The target was a bacterial helix-turn-helix protein.

Target sequence: MTYSPWTYWPIYANHNSTMRNDLCTIARFVLKKQRALLKISQEDLADRCQLDRTYISGFERGVRNISLNSLDKIIHGLGLTYEDFFNLCLQDFEENK

Starting antibody Fv, numbered sequentially along each chain: VH: EVQLLESGGDLIQPGGSLRLSCAASGVTFSDAWMSWVRQAPGKGLEWVSIIYSSGSTYYADSVKGRFTISRDNSKNTLYLQMHSLRAEDTAVYYCARSVGYYYEEVWGKGTTVTVSS VL: DIVMTQSPSFLSASVGDRVTITCRASQGINRVLAWYQQKPGKAPKLLIQAATTLQSGVPSRFSGSGSGTEFTLTISSLQPEDFATYYCQQELLKPYTFGQGTKVEIK

Predicted structure:
Amino acid sequence: MTYSPWTYWPIYANHNSTMRNDLCTIARFVLKKQRALLKISQEDLADRCQLDRTYISGFERGVRNISLNSLDKIIHGLGLTYEDFFNLCLQDFEENK
Amino acid sequence: EVQLLESGGDLIQPGGSLRLSCAASGVTFSDAWMSWVRQAPGKGLEWVSIIYSSGSTYYADSVKGRFTISRDNSKNTLYLQMHSLRAEDTAVYYCARSVGYYYEEVWGKGTTVTVSS
Amino acid sequence: DIVMTQSPSFLSASVGDRVTITCRASQGINRVLAWYQQKPGKAPKLLIQAATTLQSGVPSRFSGSGSGTEFTLTISSLQPEDFATYYCQQELLKPYTFGQGTKVEIK
């Protein structure tokens, strides 16, 4: 009987935590905060990103992973450059480590 | 070559109805956002309505409940159904096509709606 | 609604001048701002998207800058064909409001 590596993966992937132990969690908090600061709905953002509203909702709740292609769409949908996004992520990481 | 051509503009009395059309050539609508923007004589641009690639629709408060945006992807045609027209709806109506932030935006030449007694 | 305020409303300049038009948003919009050119009797033409991204076929003398609430459109060396009205538009929050326009006249 072999122990599956995915046992560790579901714990991290489904953990809706404030811990900044992975890039997906950092990105989630940064992008959710940016959407809130801009006062746009999840539906507004989904339309701008050409993504389903449930995709945005699931990402922000921490119940789905995000692809790099979808992350790119969300960064641009929020009107951020890559530099803006990376600086915000670094700032979030430093403030919560 | 992508081109947009509006039609259906007319002189009409207050309370009347019109249907504007915007025919596209050289491209399909299926992945595009389509918008209506209007410009009253001697005035600036005013956003009117949008239909996203998802089919979701949105309206400016000034036209909400009176105007309906729709499209027929099989005919590459955008529509604006206008009801309960008012003098302040007098404008040139432009349609515009966009496909996200990486794609060029295209505008039609406009069609004129005049609402007057 | 996000109010977009352009300055100046009118501008007279000579061919070859550097022209700067500003646009202010009533709230932060990050870089979700477009610049349009409109010549009399013609439809608007998109010049710049996402505050800084020059559209294909737009001359390199046009540039955009800014983020948040303050944005500028610059024409580095004004040409006779640049006589037009210029509009900014925020595309972040519906309704996608335009500025009131800046009419540029050539002396």

All structures and binding effects described here were inferred by computation, and none was observed in an experiment.

According to the prediction, heavy-chain p.Tyr52Glu/p.Ser56Val made the antibody much worse at holding the target, so the starting design remained the parent. In CDR-H2, Tyr52 had packed against target Asp47, whereas glutamate put a negative charge near target Asp44 and Asp47. Val56 lost the serine's faint contact with target Glu43 and Asp47. Hydrogen bonds from heavy-chain Tyr58 to target Glu43 and from light-chain Asn30 to target Gln34 also disappeared. Repulsion from this acidic patch was a plausible cause, although neither mutation was tested alone.

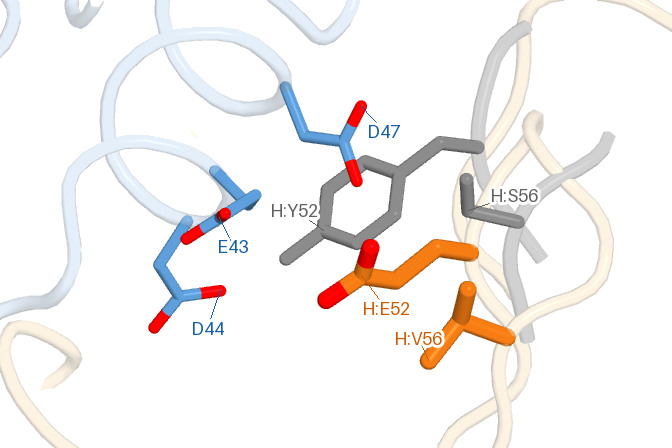
Heavy-chain p.Tyr52Glu/p.Ser56Val near target Glu43, Asp44 and Asp47, with old side chains in gray, new ones in orange and target residues in blue. These views use one predicted model apiece and draw its polar contacts as dashes; the discussion ignores those that don't recur across predictions.

With heavy-chain p.Trp33Phe/p.Tyr58His, the antibody appeared in the model to bind more tightly, and this mutant became the parent. Phe33 in CDR-H1 kept the tryptophan's packing on target Arg48 and added target Gln50, while His58 in CDR-H2 gave up the tyrosine's hydrogen bonds and only grazed target Asp44 and Asp47. Heavy-chain Ser53 and the Asp31 backbone gained hydrogen bonds to target Gln50, and the light-chain Leu92 backbone gained one to target Arg48, though light-chain Gln27 lost its bond to the target Leu38 backbone. The smaller rings may together have let the heavy chain settle against Gln50.

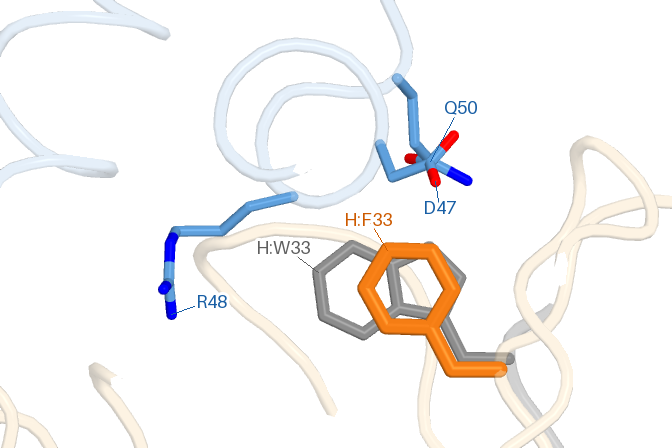
Heavy-chain p.Trp33Phe with target Asp47, Arg48 and Gln50.

Light-chain p.Leu92Tyr left the predicted hold on the target far looser than the parent's and was discarded. Leu92 in CDR-L3 had packed against target Leu38 and Ile40, with its backbone hydrogen-bonded to target Arg48. The mutant could not be placed reliably on the target, so its contacts were unknown. This hydrophobic site probably suited the shape of leucine better than a long ring with a polar tip.

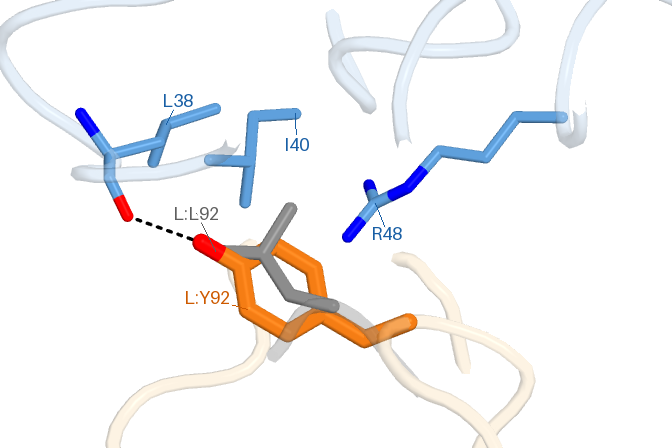
Light-chain p.Leu92Tyr with target Leu38, Ile40 and Arg48.

For light-chain p.Lys94Asn, the computed effect on binding was favorable, and the mutation was carried forward. Lys94 in CDR-L3 had formed a salt bridge with target Asp44, which asparagine only brushed. Heavy-chain His58 now hydrogen-bonded to that aspartate, light-chain Gln27 regained the target Leu38 backbone, and light-chain Leu93 packed on target Lys39. Light-chain Leu92 lost its contacts with target Ile40 and Arg48. An exposed salt bridge can be worth little because both charges must shed water, and the new contacts may have outweighed it.

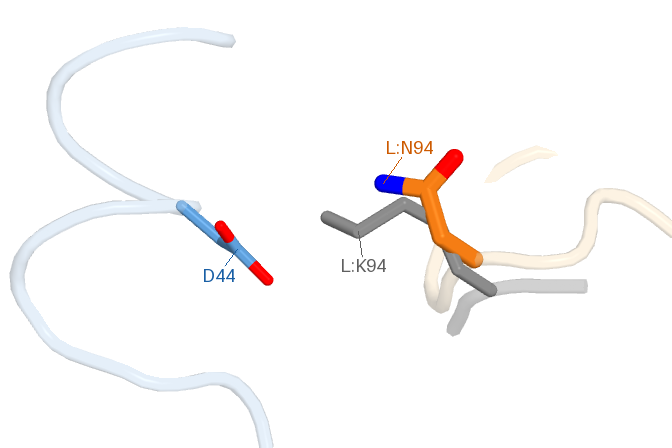
Light-chain p.Lys94Asn with target Asp44.

The prediction for heavy-chain p.Ala32Gly was that the antibody held the target about as well as before, and the parent was kept. Neither residue at this CDR-H1 position made lasting contact with the target. The heavy-chain Gly100 backbone gained a hydrogen bond to target Gln50, while light-chain Leu93 slipped off target Lys39. Removing a methyl group outside the contact surface apparently mattered little.

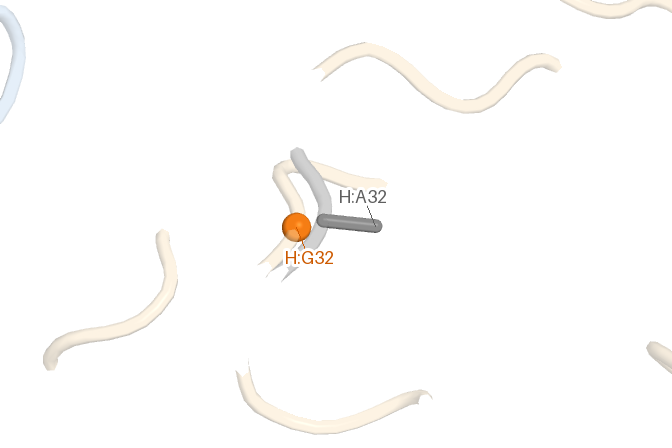
Heavy-chain p.Ala32Gly, with no target residue near enough to draw.

With heavy-chain p.Tyr52Arg/p.Ser54Asp/p.Gly100His and light-chain p.Arg31Val, the modelled antibody appeared to bind far less tightly, and the set was dropped. Heavy-chain Arg52 gained a salt bridge to target Asp47, but Asp54 lost the serine's hydrogen bond to it, and His100 made no stable contact. In CDR-L1, Val31 kept the backbone bond to target Gly79 and packed there, but lost the arginine's packing on target Thr81 and salt bridge to target Asp84. Heavy-chain Tyr102 replaced Phe33 against target Arg48, His58 switched from target Asp44 to Asp47, and Asp31 let go of target Gln50. The new contacts apparently failed to offset these losses.

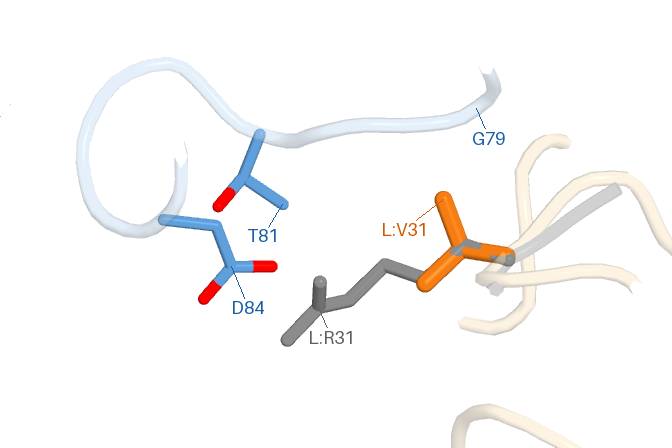
Light-chain p.Arg31Val with target Gly79, Thr81 and Asp84.

Heavy-chain p.His58Ala with light-chain p.Leu92Glu left the computed hold much looser, and the parent stood. No dependable complex emerged. Alanine could not supply the hydrogen bond from heavy-chain His58 to target Asp44, and glutamate would have put a charge where light-chain Leu92 had packed on target Leu38. Either change could have been responsible.

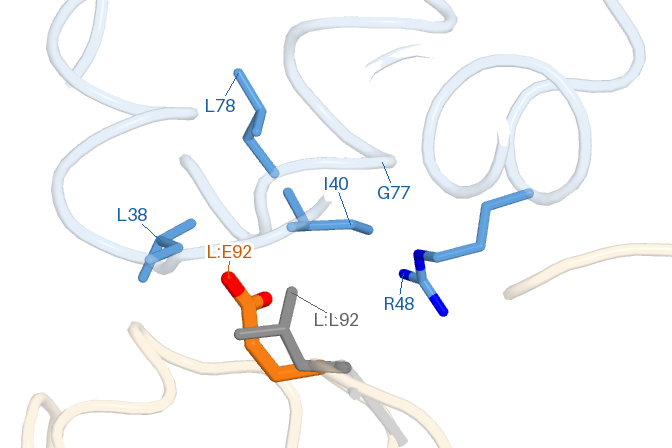
Light-chain p.Leu92Glu laid onto the parent's pose, near target Leu38, Ile40 and Arg48.

For heavy-chain p.Phe33Tyr/p.Gly100Ser/p.Tyr101Asn with light-chain p.Gly28Asn, the predicted effect on binding was essentially null, and the parent was retained. Heavy-chain Tyr33 and Ser100 only skimmed target Arg48 and Gln50, and Asn101 in CDR-H3 replaced packing on target Lys73 and His76 with glancing contacts. Light-chain Asn28, like the glycine, hardly reached target Leu38. Heavy-chain Ser53 and light-chain Gln27 and Asn30 lost hydrogen bonds, while light-chain Tyr96 gained packing on target Arg48. The contacts did not explain why so much loss cost so little.

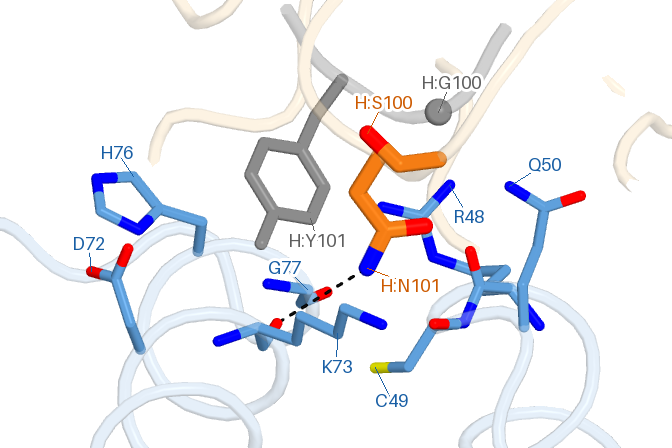
Heavy-chain p.Gly100Ser/p.Tyr101Asn with target Arg48, Gln50, Lys73 and His76.

According to the prediction, light-chain p.Asn30Tyr made the antibody much worse at holding the target, and it was not kept. Asn30 in CDR-L1 had hydrogen-bonded to target Gln34 and the target Leu78 backbone while packing on target Leu38 and Gly79. The mutant had no trustworthy binding position. The site probably depended on a compact amide able to donate and accept hydrogen bonds, which tyrosine could not mimic.

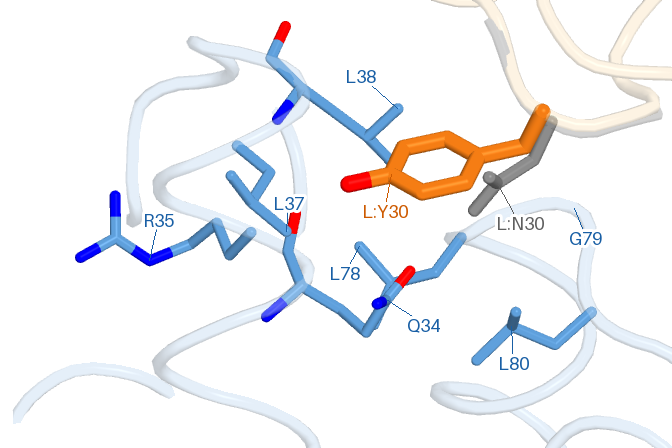
Light-chain p.Asn30Tyr laid onto the parent's pose, near target Gln34, Leu38, Leu78 and Gly79.

With heavy-chain p.Asp31Tyr, the antibody appeared in the model to bind less tightly, so the aspartate stayed. This CDR-H1 position hydrogen-bonded to target Gln50 through its backbone both before and after the mutation. The ring added no contact, and nothing in the contacts accounted for the decline.

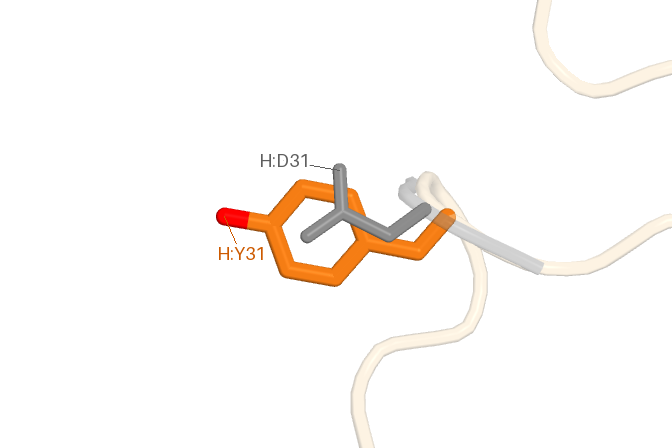
Heavy-chain p.Asp31Tyr, with no target residue close enough to show.

Heavy-chain p.Ser54Lys with light-chain p.Leu92Phe left the predicted hold far looser than the parent's, and both were discarded. The complex could not be modelled with confidence. Lysine might have seemed a match for target Asp47, but it replaced a short serine already hydrogen-bonded there. Phenylalanine, like tyrosine earlier, may have fitted poorly where light-chain Leu92 met target Leu38. The two effects could not be separated.

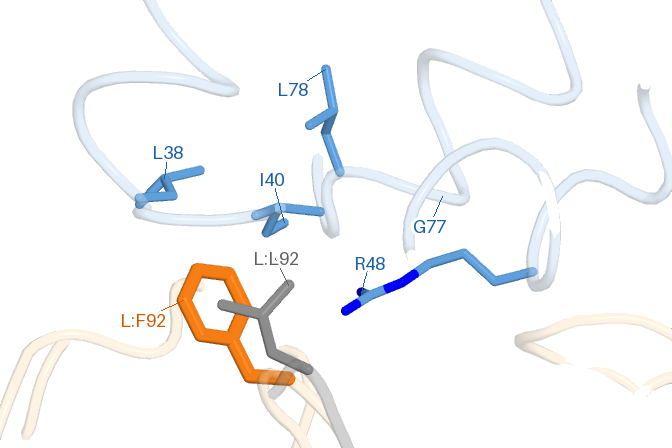
Light-chain p.Leu92Phe with target Leu38, Ile40 and Arg48.

For heavy-chain p.Ser53Ala/p.Ser54Arg/p.Tyr101Pro with light-chain p.Asn30Asp, the computed effect on binding was strongly unfavorable, and the parent was unchanged. The mutant's placement was uncertain. It lacked the heavy-chain serine hydroxyls that had bonded to target Gln50 and Asp47, and the ring that had packed on target Lys73 and His76. Light-chain Asp30 resembled asparagine in shape, but its side chain could not ordinarily donate a hydrogen bond to the target Leu78 backbone. No single mutation could be blamed.

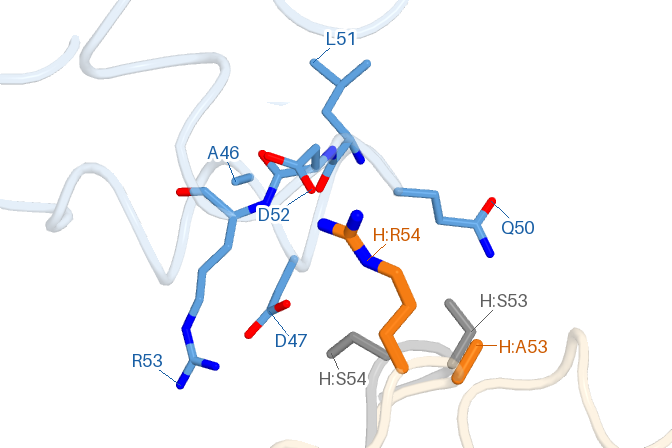
Heavy-chain p.Ser53Ala/p.Ser54Arg laid onto the parent's pose, near target Asp47, Gln50 and Asp52.

By the prediction, heavy-chain p.Ser98Arg/p.Gly100Ser/p.Glu104Lys with light-chain p.Glu91Asp made the antibody better at holding the target, and this mutant became the parent. In CDR-H3, Ser100 hydrogen-bonded to the target Arg48 backbone, where glycine had only grazed target Gln50. Arg98 brought a like charge near target Arg48, and position 104 still made no lasting contact. Light-chain Asp91 in CDR-L3 kept the backbone bond to target Arg48. The serine's bond may have helped, but it was never isolated, and the same mutation had appeared earlier in a neutral mutant.

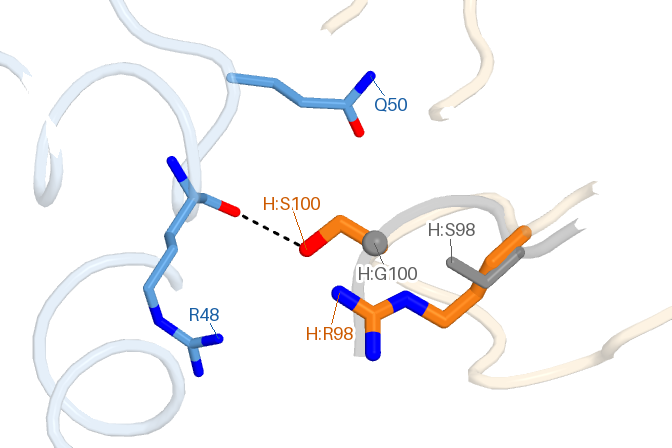
Heavy-chain p.Ser98Arg/p.Gly100Ser with target Arg48 and Gln50.

With heavy-chain p.Phe33Thr/p.Tyr52Asn/p.Ser56Glu and light-chain p.Gly28Leu, the modelled antibody appeared to bind less tightly, and the set was dropped. Heavy-chain Thr33 lost the ring's packing on target Arg48 and Gln50. Asn52 packed on and hydrogen-bonded to target Asp47, but Glu56 lost the serine's bond to it, and heavy-chain Ser53, Ser54 and His58 lost their hydrogen bonds too. Light-chain Leu28 gained packing on target Leu37 and Leu38, as did Leu92 on target Ile40. These gains apparently could not compensate for the disrupted heavy-chain contacts.

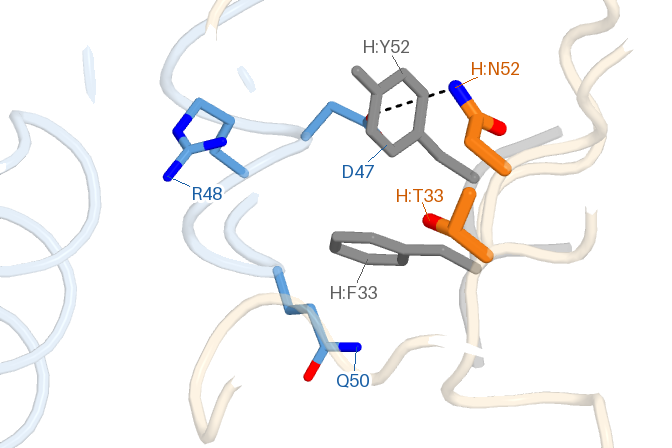
Heavy-chain p.Phe33Thr/p.Tyr52Asn with target Asp47, Arg48 and Gln50.

Heavy-chain p.Ser53Lys with light-chain p.Leu93Phe left the computed hold much looser, and neither was kept. Heavy-chain Lys53 merely brushed target Gln50, to which the serine had hydrogen-bonded. Light-chain Phe93 extended the leucine's packing from target Ile40 to Leu38, and Leu92 gained packing on target Arg48. Hydrogen bonds from heavy-chain His58 to target Asp44 and from light-chain Gln27 to target Leu38 were lost, and heavy-chain Arg98 no longer lay near target Arg48. The bulkier residues may have shifted the antibody off its polar contacts.

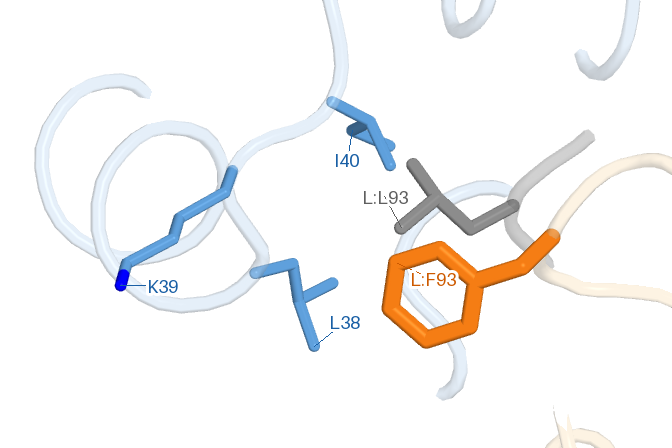
Light-chain p.Leu93Phe with target Leu38, Lys39 and Ile40.

For heavy-chain p.Phe33Arg with light-chain p.Asn30Ala/p.Arg31Phe/p.Asp91Gln, the predicted effect on binding was strongly unfavorable, and the parent stood. No reliable complex was obtained. Heavy-chain Arg33 would have put a positive charge where a ring had packed on target Arg48. The CDR-L1 mutations removed the side chains that bonded to target Gln34, Leu78 and Asp84. Light-chain position 91 had bound target Arg48 through its backbone, so the role of the glutamine was unclear.

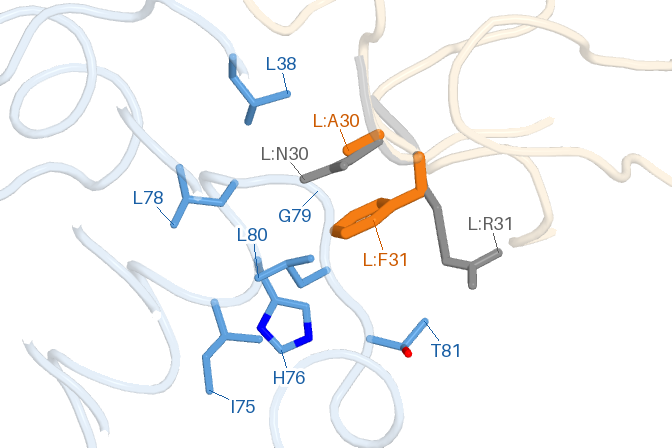
Light-chain p.Asn30Ala/p.Arg31Phe laid onto the parent's pose, near target Leu38, Leu78, Gly79 and Thr81.

According to the prediction, light-chain p.Leu92Ala made the antibody much worse at holding the target, so the leucine stayed. Alanine formed a backbone hydrogen bond to target Arg48 but no longer packed on target Leu38. Light-chain Asn30 lost its bond to target Gln34, and heavy-chain Arg98 was no longer close to target Arg48. Since both shrinking and enlarging this residue were costly, the site seemed to require a close hydrophobic fit.

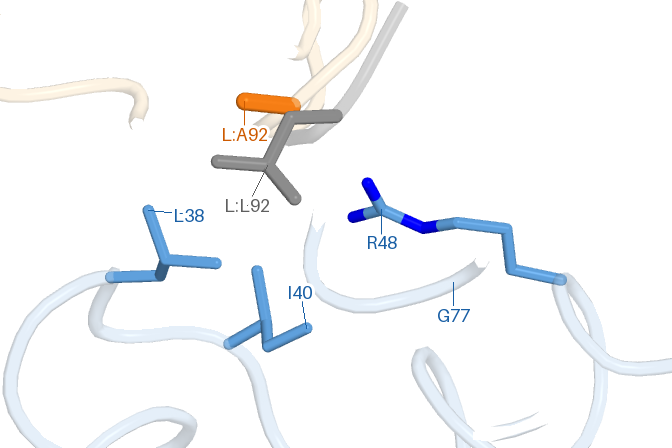
Light-chain p.Leu92Ala with target Leu38, Ile40 and Arg48.

With heavy-chain p.Ser54Asp, the antibody appeared in the model to bind far less tightly, and the mutation was discarded. The serine's hydrogen bond to target Asp47 gave way to neighboring negative charges. Heavy-chain Ser56 and His58 lost their bonds to target Asp47 and Asp44, heavy-chain Arg98 no longer sat near target Arg48, and light-chain Leu92 gained packing on target Ile40. Repulsion probably contributed. Mutants carrying lysine or arginine here had also fared badly, albeit with other mutations, which suggested a preference for a small, neutral hydrogen-bond donor.

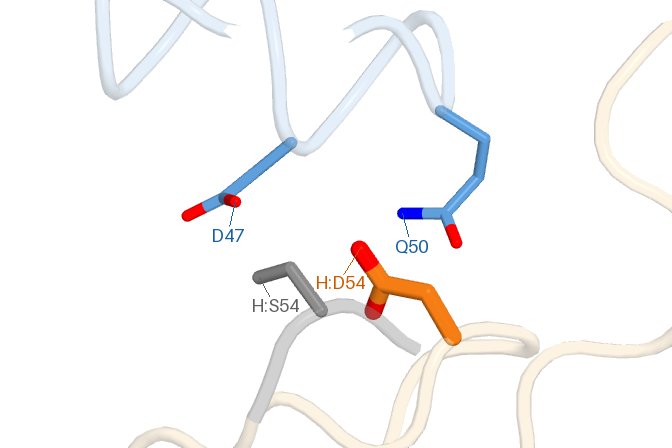
Heavy-chain p.Ser54Asp with target Asp47 and Gln50.

The best design overall carried heavy-chain p.Trp33Phe/p.Tyr58His/p.Ser98Arg/p.Gly100Ser/p.Glu104Lys and light-chain p.Glu91Asp/p.Lys94Asn. It was predicted to bind far better than the starting antibody, with a confidently modelled interface.

Final sequence: VH: EVQLLESGGDLIQPGGSLRLSCAASGVTFSDAFMSWVRQAPGKGLEWVSIIYSSGSTHYADSVKGRFTISRDNSKNTLYLQMHSLRAEDTAVYYCARRVSYYYKEVWGKGTTVTVSS VL: DIVMTQSPSFLSASVGDRVTITCRASQGINRVLAWYQQKPGKAPKLLIQAATTLQSGVPSRFSGSGSGTEFTLTISSLQPEDFATYYCQQDLLNPYTFGQGTKVEIK

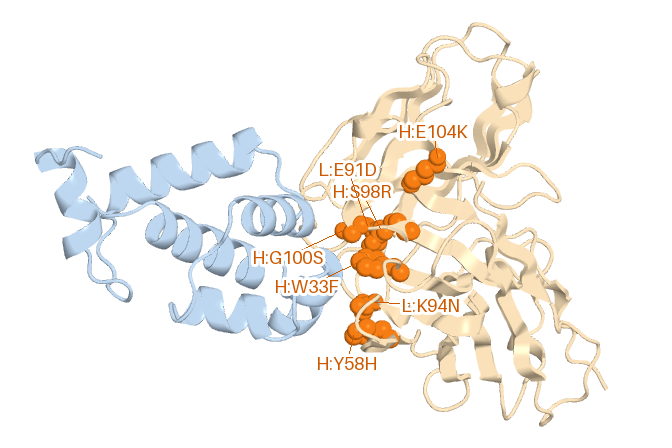
The final complex, with the target in pale blue, the antibody in pale orange and the side chains that differ from the start as orange spheres.

On the light chain, the predictions favored leucine at 92 against target Leu38 and a compact amide at 30 for target Gln34 and the Leu78 backbone. Single mutations gave direct support for both. Less directly, they favored keeping light-chain Arg31 against target Gly79, Thr81 and Asp84, and Leu93 against target Ile40. Asparagine was preferred to lysine at light-chain 94, despite the lost salt bridge.

On the heavy chain, the predictions favored neutral hydrogen-bond donors facing the target's acidic helix: Ser54 and Ser56 for target Asp47, with Tyr52 packed alongside, and His58 for target Asp44. Around target Arg48 and Gln50, the favored combination was an aromatic ring at heavy-chain 33 and serines at 53 and 100, while heavy-chain Tyr101 met target Lys73. Apart from Ser54, this evidence came from combined mutations.

The predictions disfavored acidic side chains facing target Asp44 and Asp47, long basic ones in place of heavy-chain Ser53 or Ser54, tyrosine at light-chain 30 or heavy-chain 31, and every tested replacement of light-chain Leu92.